# Editing a minibinder against a Nitrospira thioredoxin-like protein

The target is a thioredoxin-like fold domain-containing protein from Nitrospira, possibly one domain of a longer chain.

Target sequence: MQREARSALAKYDLLVLPDDHVVGPAAAPMTLIAYCDFECPYCREAQPLLHRLRERHSTRLRFVYRHFPLVRKHPHAQLAAEASVAAGLQDRFWPMHDVLFQNQDHLELDDLYLYAAMAGLDVPHFKGDLHAGVGVLKVRRDVLSGHRCGVQGTPTFFVNNVLVSNSDELEQAVSRQAKKG

Starting binder, 65 residues: SSDYIERQLNAAAGMSPEELAEQLIVLKLFLQQDDDDDDDSEQAKAIRILYRIFLPMYKYRAAQQ

Backbone model:
């Protein structure tokens, strides 16, 4: 399969970068990268599992969120992704991430301002950052890296560079990597 | 909508030719999502407008190198 050969060449896209959204130990033996869309119902459904895995492996698992908005299917996905990046500039990415998934049916601009307040942001500064498009470049980079790694939909996961294309298999994949370490 | 285009243009003001090339690739990827999507949708129209703006911008900036 040509995709497996191209995925091997794309391993550099799975390196964790300084501007990635990361939680967990920097030197963790396991890195879980999730390519997600804030308006995707399957990504929302995966959140309880992802939170459980992070808790269960809290000293051994580093979790990375990467943007892959399905802009043709989800009219608010790009804006929500940009909003989460703007929240990250105030060190509030993860609170905003959680509020966005908890309120997936309400992602209009005024909703995002409310969520910014709930997440503890300086809202006037957040408004300016969002209108300036400060999140556009990070979202673009993640989409490109996902495409080069064979991501075609959301959620898509990588556990130590091993592709896991749906959440049903994720717990088994994490368990396999945990046994190696 | 016009807000999406405006944010993309605001972000593009400082892009290098390499960054503009990457943006063009992303716009094409977005247009290629799902064969069943309506090509006349407002999102698809906005993406095509951006492509028409960014392509000559890329060519101009690349020629300045």
């Amino acid at each position: 399969m040509q995709r497996e050969a191209r995925s091997a060449l794309a391993k550099y896209d799975l390196l964790v970068l300084p501007d990635d959204h990361v939680v967990g130990p920097a030197a963790a033996p396991m890195t879980l990268i999730a390519y997600c869309d804030f308006e995707c119902p399957y990504c929302r459904e995966a959140q309880p599992l992802l939170h459980r895995l992070r808790e269960r492996h809290s000293t051994r698992l580093r979790f990375v969120y990467r943007h892959f908005p399905l802009v043709r299917k989800h009219p608010h996905a790009q804006l929500a992704a940009e909003a989460s990046v703007a929240a990250g500039l105030q060190d509030r990415f993860w609170p905003m991430h959680d509020v966005l998934f908890q309120n997936q049916d309400h992602l209009e601009l005024d909703d995002l301002y409310l969520y910014a307040a709930m997440a503890g942001l300086d809202v006037p500064h957040f408004k300016g950052d969002l209108h300036a498009g400060v999140g556009v470049l990070k979202v673009r980079r993640d989409v490109l890296s996902g495409h080069r790694c064979g991501v075609q939909g959301t959620p898509t996961f990588f556990v130590n560079n091993v592709l896991v294309s749906n959440s049903d298999e994720l717990e088994q994949a994490v368990s396999r990597q945990a046994k190696k370490g | 909508s016009s807000d999406y285009i405006e944010r993309q243009l605001n972000a593009a003001a400082g892009m290098s030719p390499e960054e503009l090339a990457e943006q063009l690739i992303v716009l094409k990827l977005f247009l290629q999502q799902d064969d069943d999507d309506d090509d006349d949708s407002e999102q698809a129209k906005a993406i095509r407008i951006l492509y028409r703006i960014f392509l000559p911008m890329y060519k101009y900036r690349a020629a300045q190198q």

The site on the target comprises a loop from Pro69 to Pro75, a helical patch around Gln78 and Glu82, and a mostly helical stretch from Leu130 to His147. Below, residues numbered above 65 are the target's, and the rest are the binder's unless stated otherwise. However plausible, all structures and binding effects here are computed predictions, not measurements.

## Candidate 1

Leu29Pro + Asp39Phe + Ala44Ser alters a leucine resting on target His147, an aspartate salt-bridged to Arg72 and an alanine grazing that arginine. If these edits are made, binding is predicted to be far poorer. No reliable pose emerges. Proline may disrupt helix 2, and phenylalanine cannot keep the charge pair. The starting design remains the parent, the best design so far.

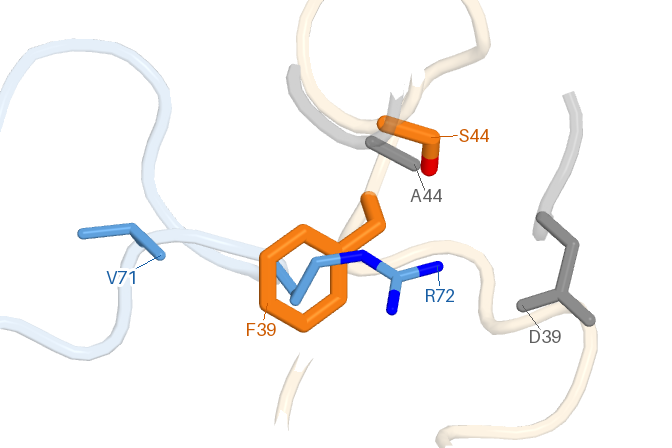
Asp39Phe + Ala44Ser is overlaid on the parent's pose near target Val71 and Arg72, with old side chains gray, new ones orange and target residues blue. Each close-up shows one of several predicted models, with close polar atoms joined by dashes; the description keeps to bonds found in a majority of the models.

## Candidate 2

In Asp3Glu + Gln23Leu + Gln43Met, the original Asp3 has no steady contact, Gln23 lies against target Arg140, and Gln43 hydrogen-bonds to the Val71 backbone and touches Pro75. For these edits, the model expects binding to rise. Glu3 brushes Leu109, Leu23 stays against Arg140, and Met43 packs against Val71. Nonpolar side chains may suit the valine and the arginine's hydrocarbon stem, although no edit is tested alone. This candidate becomes the parent.

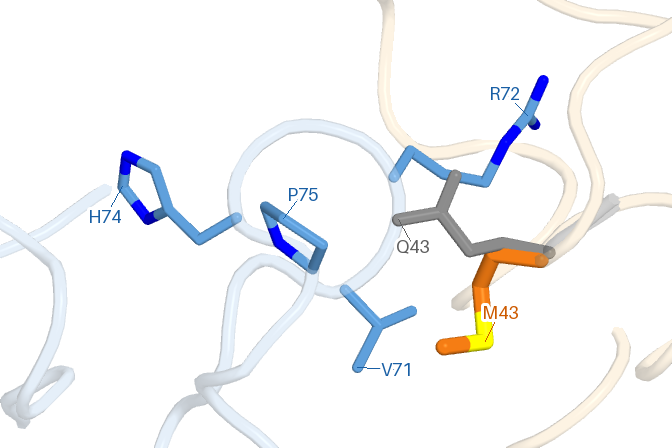
Gln43Met is shown with target Val71, Arg72, His74 and Pro75.

## Candidate 3

Gln8His + Gly14Arg replaces a glutamine that hydrogen-bonds to target Glu82 and touches Val136, and a glycine with no steady partner. This variant's predicted binding is stronger than the parent's. His8 lies against Gln78 and Val136, while Arg14 hydrogen-bonds to the Ala132 backbone. Either could secure helix 1, and both are carried forward.

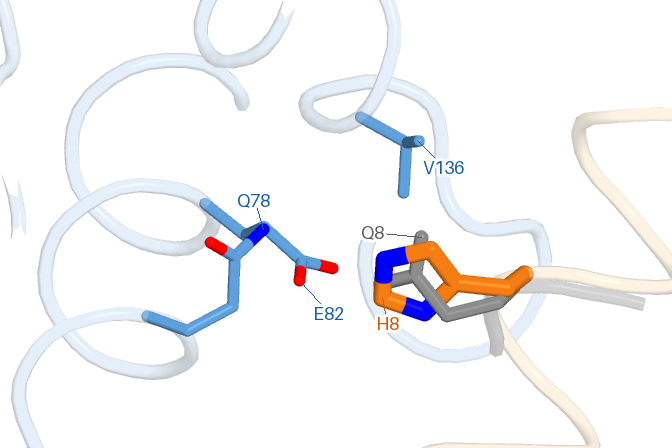
Gln8His is shown with target Gln78, Glu82 and Val136.

## Candidate 4

Arg7Gln + Val26Thr + Gln33Met spans the site. Arg7 pairs with target Glu82 and touches Leu79, while Val26 meets Arg140, Val143 and Leu144. Gln33 hydrogen-bonds to the backbone of Pro69 and Val71. The predicted change in binding is a large decrease. The binder cannot be placed with confidence, perhaps because it loses polar anchors while gaining a hydroxyl in a nonpolar patch. The parent stays.

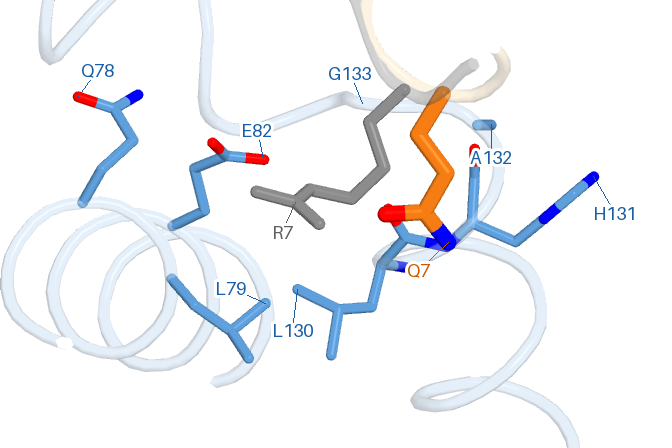
Arg7Gln is overlaid on the parent's pose near target Leu79, Glu82 and His131.

## Candidate 5

Val26Phe + Asp35Ser enlarges the valine facing target Arg140, Val143 and Leu144 and replaces an unengaged loop aspartate. The pair greatly weakens predicted binding. Phe26 keeps the same neighbours, but Glu22 loses its salt bridge to Arg140 and its contact with Leu144, suggesting that the ring crowds this patch. Neither edit is kept.

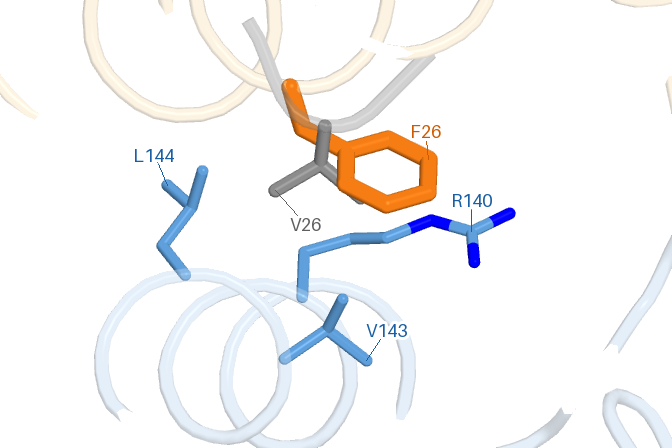
Val26Phe is shown with target Arg140, Val143 and Leu144.

## Candidate 6

Arg14Gly + Leu23Gln + Met43Gln restores starting residues where the parent touches target Ala132, Arg140 and Val71, respectively. The expected effect is that binding gets much weaker. The hydrogen bond to Ala132 disappears, Gln23 still meets Arg140, and Gln43 only grazes Val71. At least one of the replaced residues therefore seems important, and the parent keeps all three.

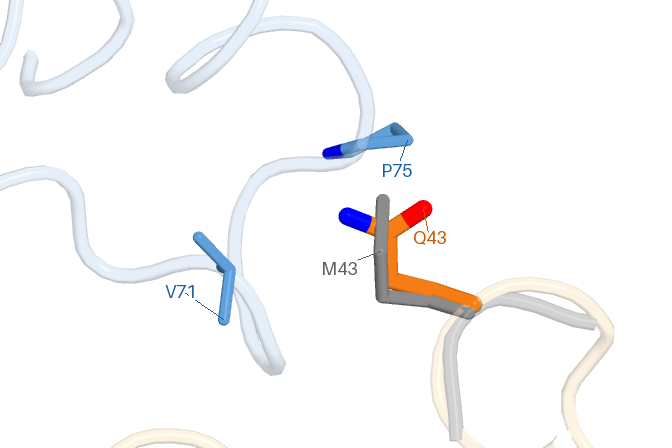
Met43Gln is shown with target Val71 and Pro75.

## Candidate 7

Glu19Lys + Gln33Lys changes a glutamate beside target Leu137 and the glutamine bonded to the target loop. With these edits, binding is predicted to be far poorer. Lys19 still touches Leu137, but Lys33 loses the backbone bonds and merely brushes Arg72. Added positive charge may also be unwelcome near Arg72 and Arg140. Both edits are dropped.

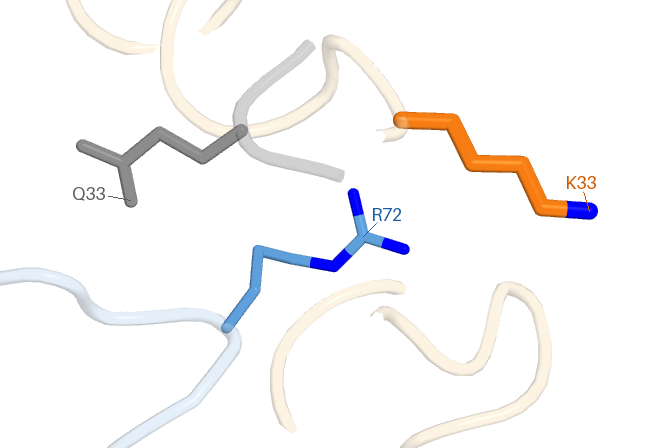
Gln33Lys is shown near target Arg72, with the parent overlaid on the new pose.

## Candidate 8

Arg7Met + Asn10Gln + Leu23Glu changes residues that respectively pair with target Glu82, hydrogen-bond to the His131 backbone and lean on Arg140. The model expects binding to fall sharply. Met7 nestles among Leu79, Leu109, Leu130 and His131, Gln10 retains only Ala132, and Glu23 makes glancing contacts. The new packing apparently cannot offset the combined losses, and the parent stands.

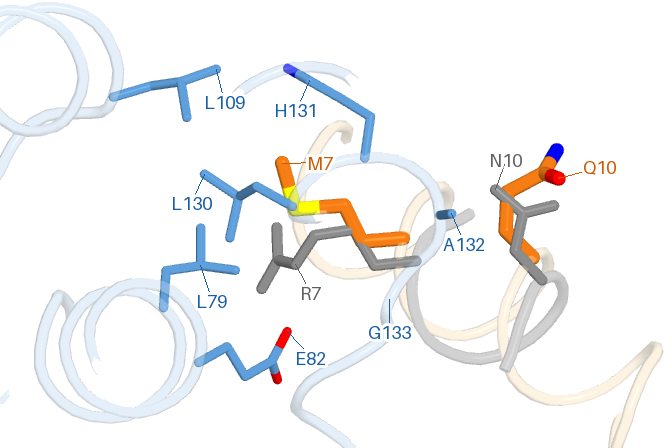
Arg7Met + Asn10Gln is shown with target Leu79, Glu82, Leu109, Leu130, His131 and Ala132.

## Candidate 9

In Glu3Ile + Phe30Met + Ala44Gln, the original Phe30 sits against target Val71 and Val143, while Glu3 and Ala44 skim Leu109 and Arg72, respectively. This variant's computed binding is far weaker than the parent's. Met30 keeps Val71 and reaches Arg140 but leaves Val143, and Glu22 trades its Arg140 salt bridge for one with Arg141. A flexible chain may span the two valines less well than a ring. The edits are discarded.

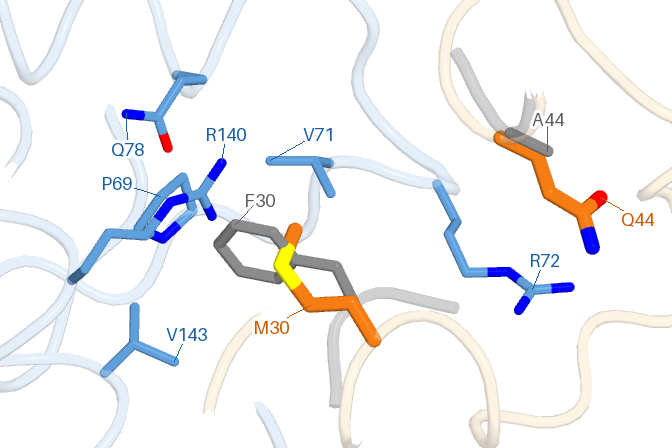
Phe30Met + Ala44Gln is shown with target Val71, Arg72, Arg140 and Val143.

## Candidate 10

Ala11Lys + Glu22Arg + Asp35Glu alters an alanine against target Gly133 and Val136, the glutamate paired with Arg140, and an unengaged aspartate. The prediction is a large decrease in binding. No dependable pose results. Lysine may not fit the alanine's space, and Arg22 would probably repel Arg140. The parent is unchanged.

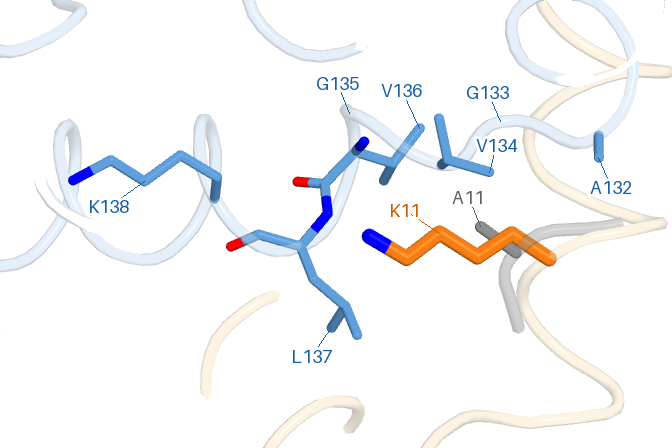
Ala11Lys is overlaid on the parent's pose near target Ala132, Gly133 and Val136.

## Candidate 11

Tyr4Phe + Asp37Gly + Ile49Glu replaces a tyrosine against target Gln78 and two residues without steady target contacts. The combination improves predicted binding. Phe4 still meets Gln78, and Gly37 and Glu49 remain unengaged, so their own contacts do not explain the gain. Asp35, however, now forms a salt bridge with Arg72, possibly because glycine lets the binder's loop rearrange. This candidate becomes the parent.

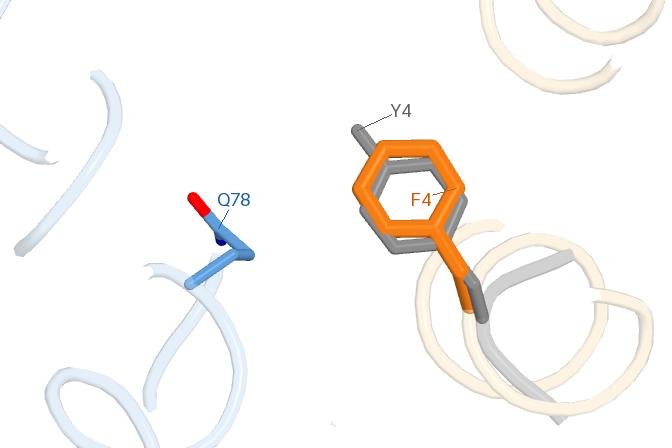
Tyr4Phe is shown with target Gln78.

## Candidate 12

Arg14Tyr + Leu29Ala + Gln33Met changes the partners of target Ala132, His147 and the loop backbone, respectively. The predicted effect is that binding gets much weaker. Tyr14 hydrogen-bonds to His131, Ala29 touches Leu144, and Met33 leaves the loop for His147. Asp35 also loses Arg72, so a loosened hold on the target loop is a plausible cause. The parent stays.

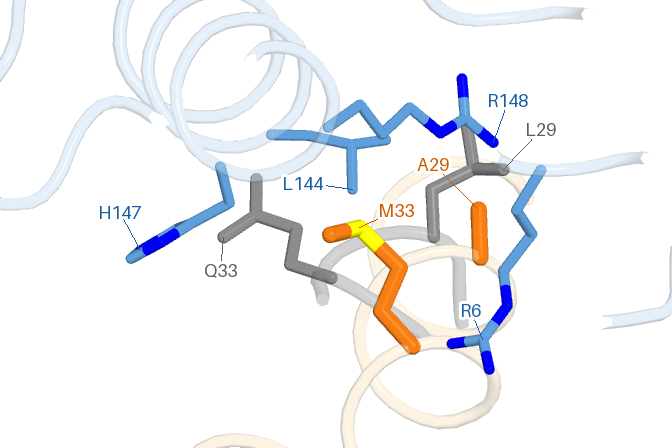
Gln33Met + Leu29Ala is shown near target Leu144, His147 and Arg148, with the parent overlaid on the new pose.

## Candidate 13

In Leu31Phe + Gln33Asn + Ile47Asp, the original Leu31 bonds through its backbone to target Arg72, Gln33 grips the loop backbone, and Ile47 grazes Val71 and Arg72. If these edits are made, binding is expected to be far poorer. The pose shifts: Phe31 and Asn33 lack steady contacts, while Asp47 pairs with Arg140. Asparagine may be too short for glutamine's bonds, or the new charge pair may pull the binder aside. None is kept.

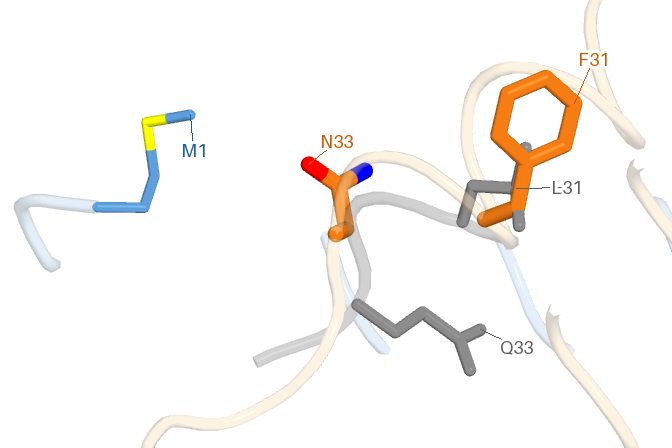
Gln33Asn + Leu31Phe is shown with target Met1, with the parent overlaid on the new pose.

## Candidate 14

Phe30Tyr + Asp35Pro + Leu50Ala alters the ring against target Pro69, Val71 and Val143, the aspartate paired with Arg72, and a leucine with no steady target contact. The model expects binding to fall. Tyr30 retains only Val71, and Pro35 loses the salt bridge. That loss, or a hydroxyl in a nonpolar patch, could explain the decline. The parent stands.

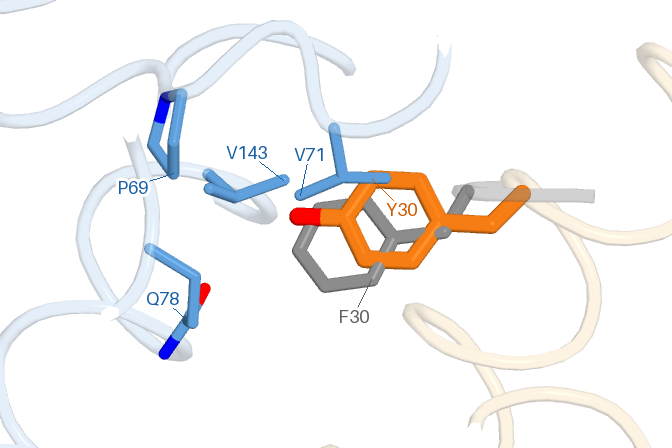
Phe30Tyr is shown with target Pro69, Val71, Gln78 and Val143.

## Candidate 15

Glu6Gln + Arg7His + Gln33Gly replaces a glutamate touching target His131, the arginine paired with Glu82, and the glutamine gripping the loop. The computed change is a large decrease in binding. The binder finds no convincing placement, probably because histidine is shorter than arginine and mostly neutral, while glycine has no side chain to offer the loop. The edits are dropped.

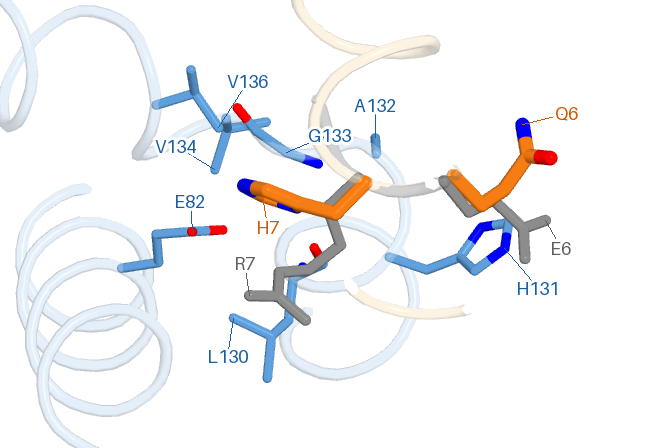
Arg7His + Glu6Gln is overlaid on the parent's pose near target Glu82, Leu130 and His131.

## What the target wants

Candidate 11 is the best design, with predicted binding far better than the start. It carries Asp3Glu + Tyr4Phe + Gln8His + Gly14Arg + Gln23Leu + Asp37Gly + Gln43Met + Ile49Glu.

Final binder: SSEFIERHLNAAARMSPEELAELLIVLKLFLQQDDDGDDDSEMAKAIRELYRIFLPMYKYRAAQQ

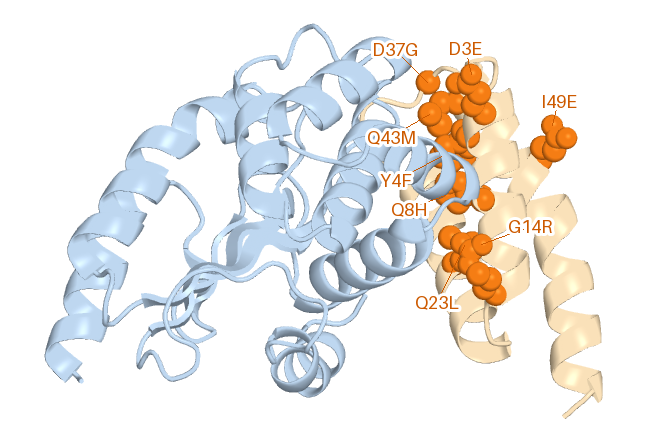
The final complex shows the target in pale blue and the binder in pale orange, with side chains that differ from the start as orange spheres.

The predictions favor a nonpolar centre flanked by polar anchors, although grouped edits leave each residue's share uncertain. On binder helix 1, they favor Arg7 pairing with target Glu82, a small Ala11, and backbone hydrogen bonds from Asn10 to His131 and Arg14 to Ala132. On helix 2, they favor acidic Glu22 and nonpolar Leu23 beside Arg140, a compact Val26, Leu29 against His147, and Phe30 spanning Val71 and Val143. At the target loop, they favor the Gln33 amide for the backbone, acidic Asp35 for Arg72 and nonpolar Met43 for Val71.

The predictions disfavor combinations that put proline in helix 2, bulk at binder positions 11 or 26, or positive charge at 19 or 22. Every candidate that replaces Arg7, Phe30 or Gln33 is predicted to bind less well than its parent.